# Fitting a nanobody to the helical face of a DnaJ domain-containing protein

The surface this nanobody covers is built mostly from helices, with aromatic and aliphatic side chains lying among a scattering of charged ones. It belongs to our target, a DnaJ domain-containing protein from Oceanospirillaceae.

Target sequence: MHNPIIAIALATLRKHPTGFDEYTLIKAAEFAGIFDAINSPPELALFQKHFLTMNALYQLQASFWEDEQLYLSISAMHIYLESHLETHLETQHINAADFISSDTTTQTLPQQSRNEALSSYYLDWSQYDNADEASVSQLLNSFWERFLNPQQYNEALAVLEISEQSPDKITIKRQFRQLAAQHHPDKGGDPDTFIAIREAYELLT

Starting nanobody: QLQLVESGGGLVQAGGSMRLSCAASRNIEFANMGWHRQAPGKQRELVAKILLDSTSYADSVKGRFTISRDNTKNTVYLQMNSLKVEDTAVYYCAAGPTFFLFGYWGQGTQVTVSS

At the outset, the nanobody's first binding loop, CDR1, sits around target Tyr23, while CDR2 lies near target Pro42 and CDR3 reaches toward target His50 and Phe143. Numbering runs sequentially along each chain, without an antibody scheme.

Every structure and binding outcome here is computed, not measured. Each mutant is made from, and compared with, the best design so far: the incumbent.

## CDR3 and the target's Phe143

What happens when CDR3 takes two mutations, threonine 98 to aspartate and phenylalanine 102 to histidine?

Prediction: The pair is expected to reduce affinity. Binder Thr98 only grazes target Leu140 and Phe143, and binder Phe102 has no lasting partner, yet the mutant cannot be placed reliably. A new charge beside greasy side chains may be costly.

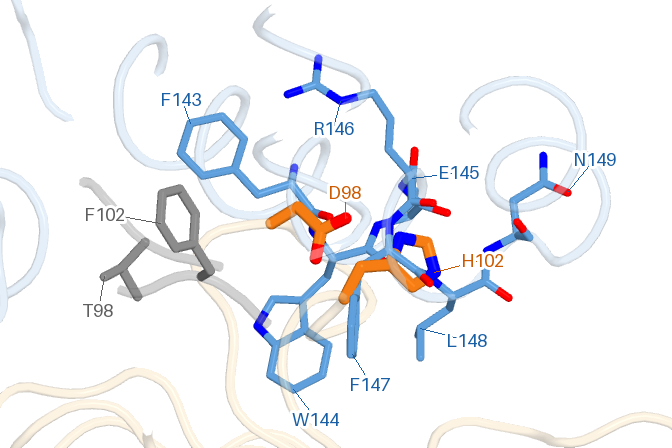
Threonine 98 to aspartate and phenylalanine 102 to histidine, overlaid on the incumbent's pose near target Phe143 and Phe147, with old side chains gray, new ones orange and target residues blue. Dashes in these pictures mark polar contacts in a single prediction; the text goes by what most predictions agree on, which may be fewer bonds.

## The loops around the target's Tyr23 and Leu46

How does asparagine 27 to isoleucine fare in CDR1?

Prediction: It is predicted to weaken binding sharply. Binder Asn27 rests against target Tyr23 and hydrogen-bonds to it. Isoleucine's side chain cannot make that bond, which may be why no convincing pose emerges.

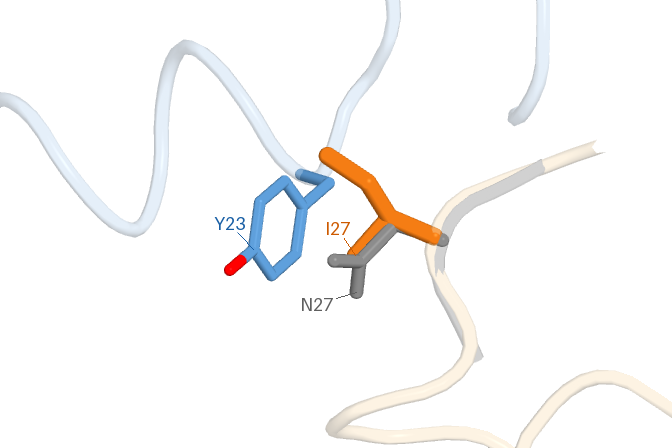
Asparagine 27 to isoleucine, overlaid on the incumbent's pose beside target Tyr23.

What about phenylalanine 30 to methionine in CDR1, with phenylalanine 99 to threonine in CDR3?

Prediction: These mutations are expected to reduce affinity greatly. Binder Phe30 nestles among target Tyr23, Ile26, Lys27 and Leu46. Binder Phe99 fills a pocket lined by target Phe47, His50, Val136, Leu139, Leu140 and Phe143. Flexible methionine and small threonine probably cannot replace both rings, and the mutant's position is uncertain.

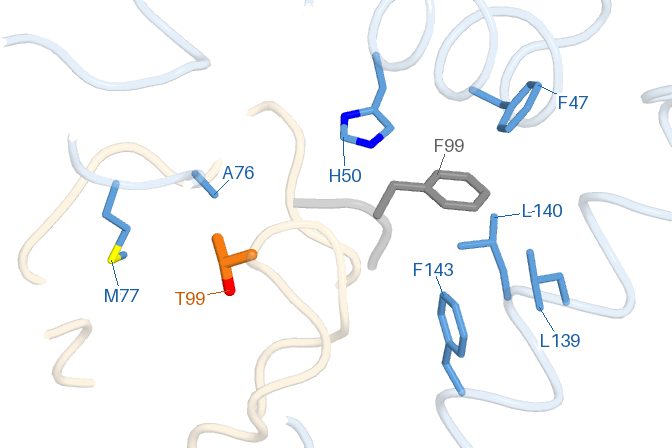
Phenylalanine 99 to threonine, overlaid on the incumbent's pose among target Phe47, His50 and Leu140.

Suppose we change asparagine 32 to isoleucine in CDR1 and leucine 52 to phenylalanine in CDR2?

Prediction: This is predicted to impair binding severely. Binder Asn32 touches and hydrogen-bonds to target Trp144, while binder Leu52 leans on target Pro42. Lost polarity or added bulk could be responsible, but there is no dependable pose to inspect.

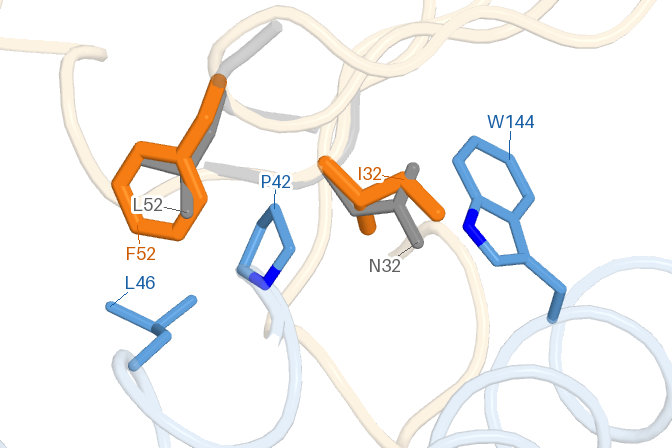
Asparagine 32 to isoleucine and leucine 52 to phenylalanine, overlaid on the incumbent's pose near target Pro42 and Trp144.

What follows from asparagine 27 to leucine plus asparagine 32 to isoleucine, both in CDR1?

Prediction: The combination is predicted to weaken binding. It removes the amides that bond to target Tyr23 and Trp144, and leaves the pose unresolved. The contacts do not explain why the penalty is milder than for the earlier mutants at these positions.

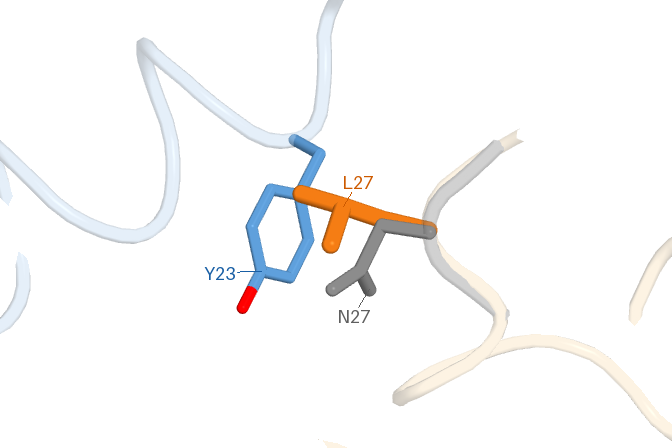
Asparagine 27 to leucine, overlaid on the incumbent's pose beside target Tyr23.

And glutamate 29 to tyrosine in CDR1, with leucine 51 to phenylalanine in CDR2?

Prediction: Together they are expected to reduce affinity, so the starting design remains the incumbent. Binder Glu29 hydrogen-bonds to target Tyr23 and forms a salt bridge with target Lys27; binder Leu51 touches target Glu43 and Leu46. The mutant has no trustworthy placement, perhaps because tyrosine lacks the charge or phenylalanine crowds its neighbours.

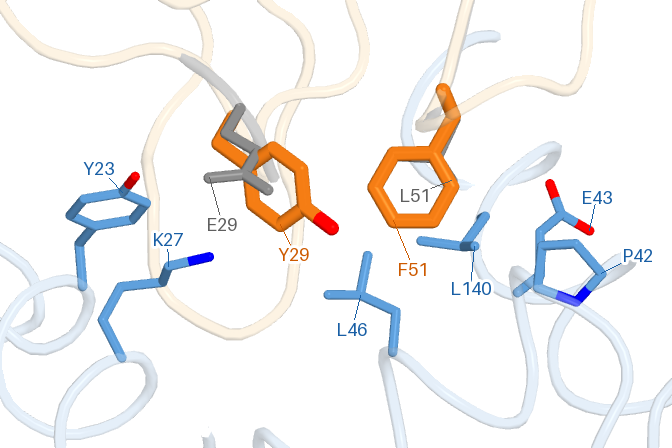
Glutamate 29 to tyrosine and leucine 51 to phenylalanine, overlaid on the incumbent's pose near target Tyr23, Lys27 and Leu46.

## Between the target's His50 and Trp144

What does leucine 101 to proline do in CDR3?

Prediction: It is predicted to strengthen binding greatly, and the mutant becomes the incumbent. The leucine has no consistent partner, and the proline merely brushes target Phe143, but the pose shifts. Binder Pro97 gains target Ala76 and Met77, and binder Asn32 gains target Phe143. Meanwhile, binder Lys49 loses its hydrogen bond to target Asn141, and binder Leu51 leaves target Glu43 and Leu46. Proline restricts the backbone, so the benefit plausibly comes from shaping the loop.

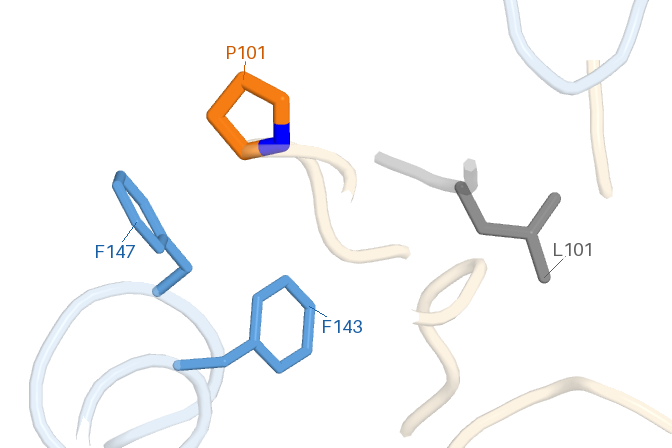
Leucine 101 to proline near target Phe143 and Phe147, with the old binder overlaid on the new pose.

How about asparagine 32 to valine in CDR1 and proline 101 to valine in CDR3?

Prediction: This pair is predicted to impair binding heavily. Binder Val32 still touches target Trp144 but loses the hydrogen bond, along with the contact to target Phe143. Binder Val101 finds no stable partner. The pose moves, and binder Leu2 and Arg26 lose contacts with target Met77. The missing amide and a looser loop may both contribute.

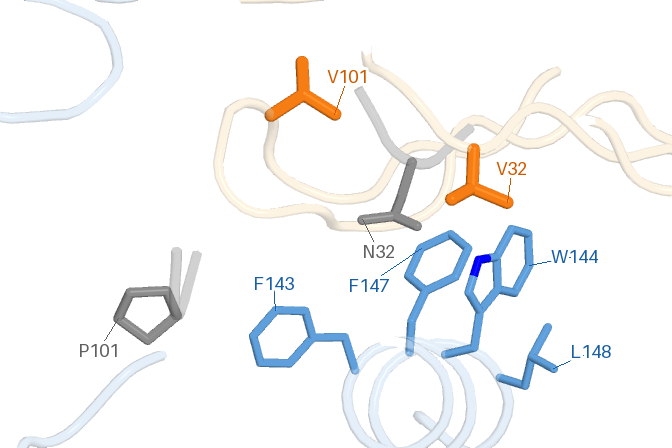
Asparagine 32 to valine and proline 101 to valine near target Phe143, Trp144 and Phe147.

What comes of phenylalanine 100 to histidine and phenylalanine 102 to asparagine in CDR3?

Prediction: They are expected to enhance affinity, and both are carried forward. Binder His100 keeps the old ring's contacts with target His50, Met54 and Ala76 and adds a hydrogen bond to target Glu22. Binder Asn102 only skims target Arg114 and Phe143. A ring that both packs and bonds is an appealing explanation, though neither mutation is tested alone.

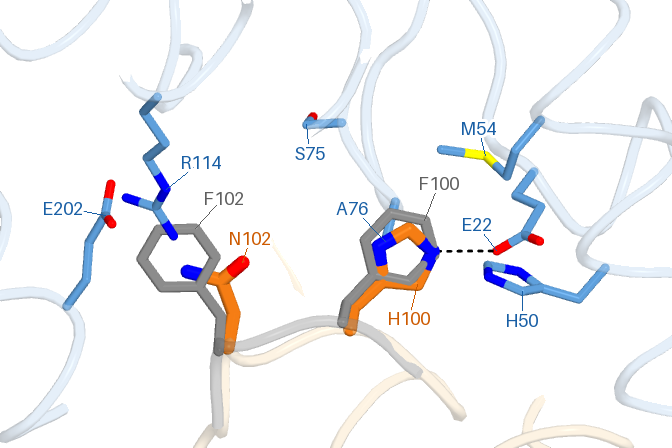
Phenylalanine 100 to histidine and phenylalanine 102 to asparagine, with target Glu22, His50, Met54 and Arg114.

Where does asparagine 32 to aspartate in CDR1, with serine 54 to glycine in CDR2, lead?

Prediction: It is predicted to weaken binding drastically. In this incumbent, binder Asn32 lies against target Phe143 and Trp144, while binder Ser54 hardly reaches target Glu43. A charge against aromatic rings, or a floppier CDR2, could explain why no reliable pose appears.

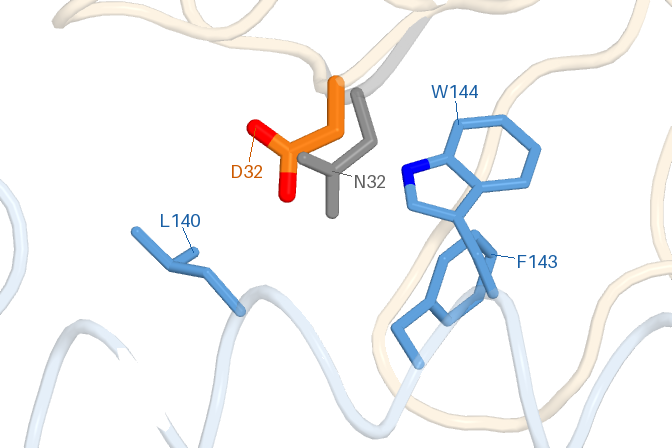
Asparagine 32 to aspartate, overlaid on the incumbent's pose near target Leu140, Phe143 and Trp144.

What if we change phenylalanine 30 to glycine in CDR1 and phenylalanine 99 to isoleucine in CDR3?

Prediction: A large reduction in affinity is expected. Glycine leaves no side chain to meet target Tyr23, Ile26, Lys27 and Leu46. Isoleucine is hydrophobic but probably a poorer shape for the pocket by target Phe47 and His50. The pose is again uncertain, and the two losses cannot be separated.

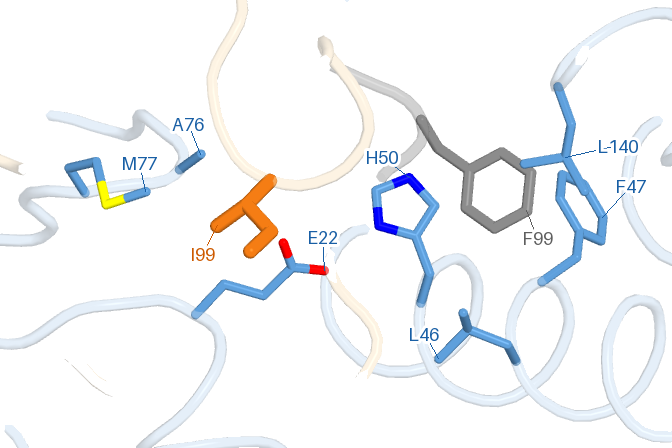
Phenylalanine 99 to isoleucine, overlaid on the incumbent's pose among target Leu46, Phe47, His50 and Leu140.

## CDR1 and the target's Lys27

Does glutamate 29 to aspartate in CDR1 make a difference?

Prediction: It is predicted to impair binding. Binder Asp29 keeps the packing and hydrogen bond with target Tyr23 but loses the salt bridge to target Lys27. A new hydrogen bond from binder Tyr92 to target Ser166 apparently does not compensate. The charge is the same and the side chain one carbon shorter, so reach seems to matter.

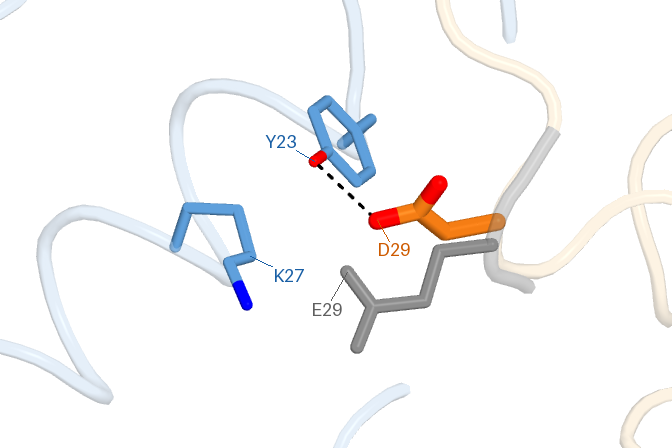
Glutamate 29 to aspartate beside target Tyr23 and Lys27.

## CDR3, from the target's Glu22 to Phe147

What is the effect of histidine 100 to phenylalanine with proline 101 to leucine?

Prediction: Restoring these starting residues is expected to reduce affinity. Binder Phe100 retains target His50 but loses target Glu22, Met54 and Ala76. Binder Leu101 meets target Met77, and the pose shifts, taking binder Pro97 from target Ala76 toward target Phe143 and Phe147. This fits the idea that histidine supplies a useful bond while proline positions the loop.

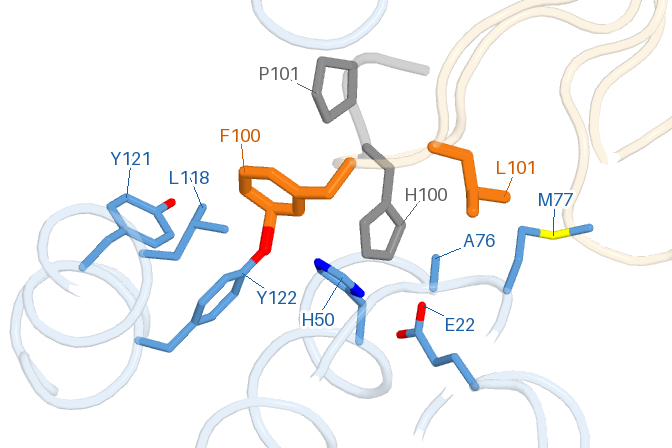
Histidine 100 to phenylalanine and proline 101 to leucine near target Glu22, His50, Ala76 and Met77.

How do glycine 96 to asparagine and glycine 103 to methionine play out in CDR3?

Prediction: They are predicted to improve binding, and both join the incumbent. Binder Asn96, like the glycine, only grazes target Phe143. Binder Met103 settles against target Trp144 and Phe147, where glycine scarcely reaches the latter. Methionine suits aromatic surfaces and is the likelier contributor, although asparagine could also stiffen the loop.

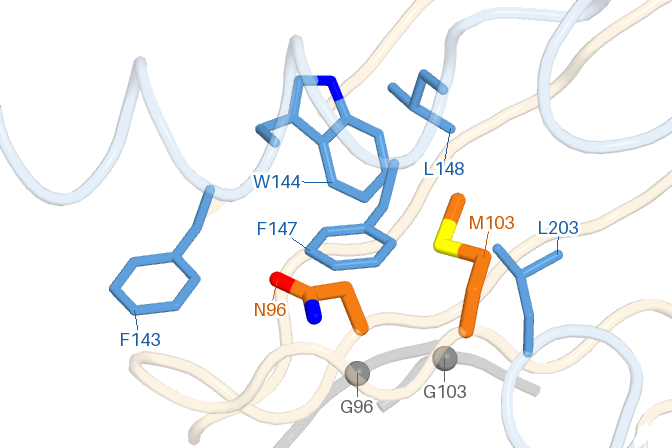
Glycine 96 to asparagine and glycine 103 to methionine near target Phe143, Trp144 and Phe147.

## The charged side of CDR1

What about glutamate 29 to arginine?

Prediction: This mutation is predicted to weaken binding. Binder Arg29 still touches target Tyr23 but loses the hydrogen bond, and the salt bridge to target Lys27 gives way to two neighbouring positive charges, which presumably repel. Binder Leu52 also loses target Glu43.

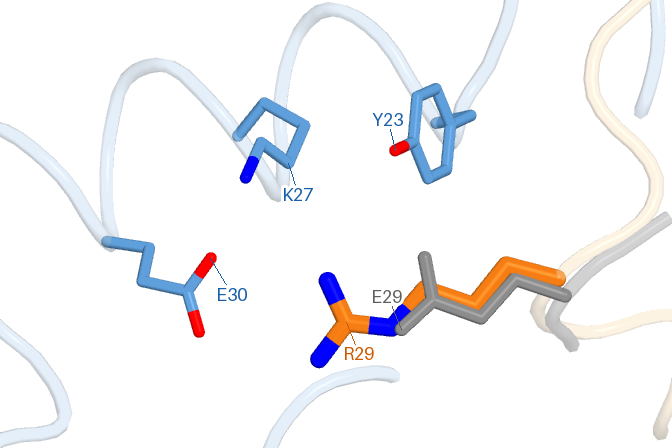
Glutamate 29 to arginine beside target Tyr23, Lys27 and Glu30.

And arginine 26 to lysine?

Prediction: Binding is expected to stay about the same, and the incumbent stands. Binder Lys26 keeps the hydrogen bond to the backbone of target Met77 but drops the salt bridge to target Asp21. That bridge therefore looks dispensable.

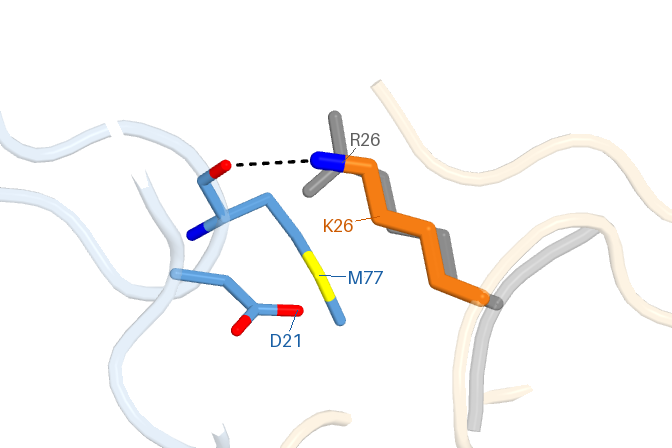
Arginine 26 to lysine beside target Asp21 and Met77.

## CDR2 and its neighbours

What happens with leucine 51 to isoleucine and leucine 52 to glutamine in CDR2?

Prediction: The pair is predicted to impair binding. At binder position 51, packing against target Leu140 fades to a light touch. Position 52 trades target Pro42 and Glu43 for target Leu46, and binder Glu29 loses its hydrogen bond to target Tyr23. A changed fit here may disturb CDR1 too.

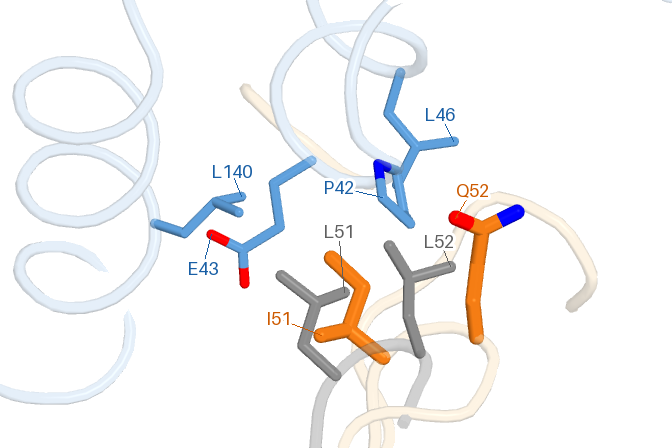
Leucine 51 to isoleucine and leucine 52 to glutamine near target Pro42, Glu43, Leu46 and Leu140.

How does glycine 34 to leucine in CDR1 fare alongside lysine 49 to glutamine in CDR2?

Prediction: Predicted affinity is essentially unchanged, and neither mutation is kept. Binder Leu34 gains packing against target Trp144 and Leu148, and binder Gln49 touches that tryptophan as lysine does. Binder Met103 loses its contact with the same ring, so gain and loss may cancel.

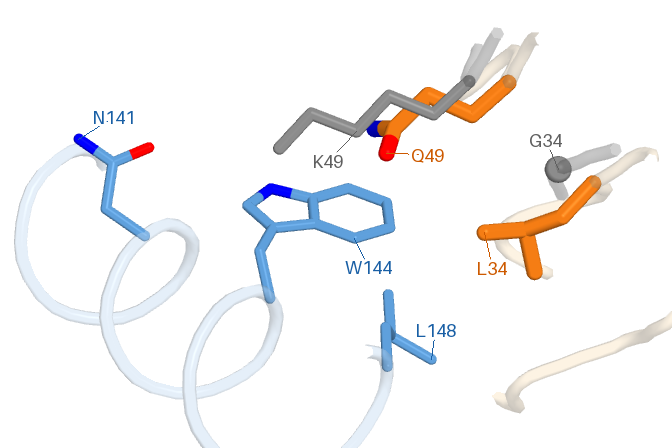
Glycine 34 to leucine and lysine 49 to glutamine near target Asn141, Trp144 and Leu148.

## The whole interface

The best design carries glycine 96 to asparagine, phenylalanine 100 to histidine, leucine 101 to proline, phenylalanine 102 to asparagine and glycine 103 to methionine, all in CDR3. Together they are predicted to improve binding greatly over the start, with a confidently modelled interface.

Final nanobody: QLQLVESGGGLVQAGGSMRLSCAASRNIEFANMGWHRQAPGKQRELVAKILLDSTSYADSVKGRFTISRDNTKNTVYLQMNSLKVEDTAVYYCAANPTFHPNMYWGQGTQVTVSS

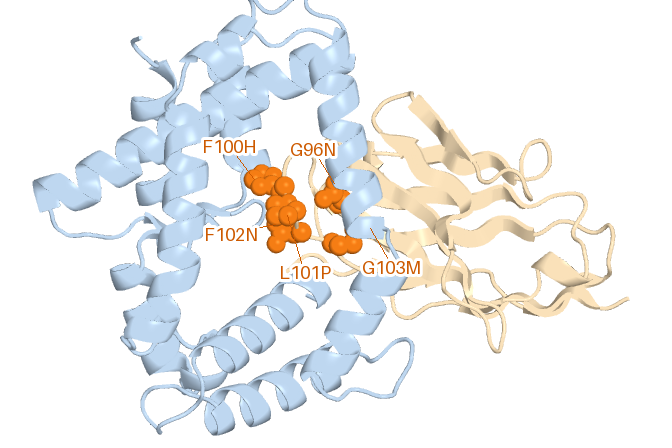
The final complex, with the target pale blue, the binder pale orange and side chains that differ from the start as orange spheres.

What does this target want? The predictions favor aromatic rings at binder positions 30 and 99, against target Tyr23 and in the pocket by target Phe47 and His50, though these are only ever changed together. In CDR1 they favor a hydrogen-bonding asparagine at 27 and an acid at 29 long enough to reach target Lys27, while either arginine or lysine serves at 26. Paired mutations also suggest keeping binder Asn32, Leu51 and Leu52.

In CDR3, the clearest preference is proline at 101, probably for loop shape. With less certainty, the predictions favor a hydrogen-bonding ring at 100 facing target Glu22, and methionine at 103 against target Trp144 and Phe147. They argue against shrinking the phenylalanines at 30 and 99, making the CDR1 asparagines greasy, shortening or reversing the charge at 29 and, more tentatively, placing acids beside target Phe143.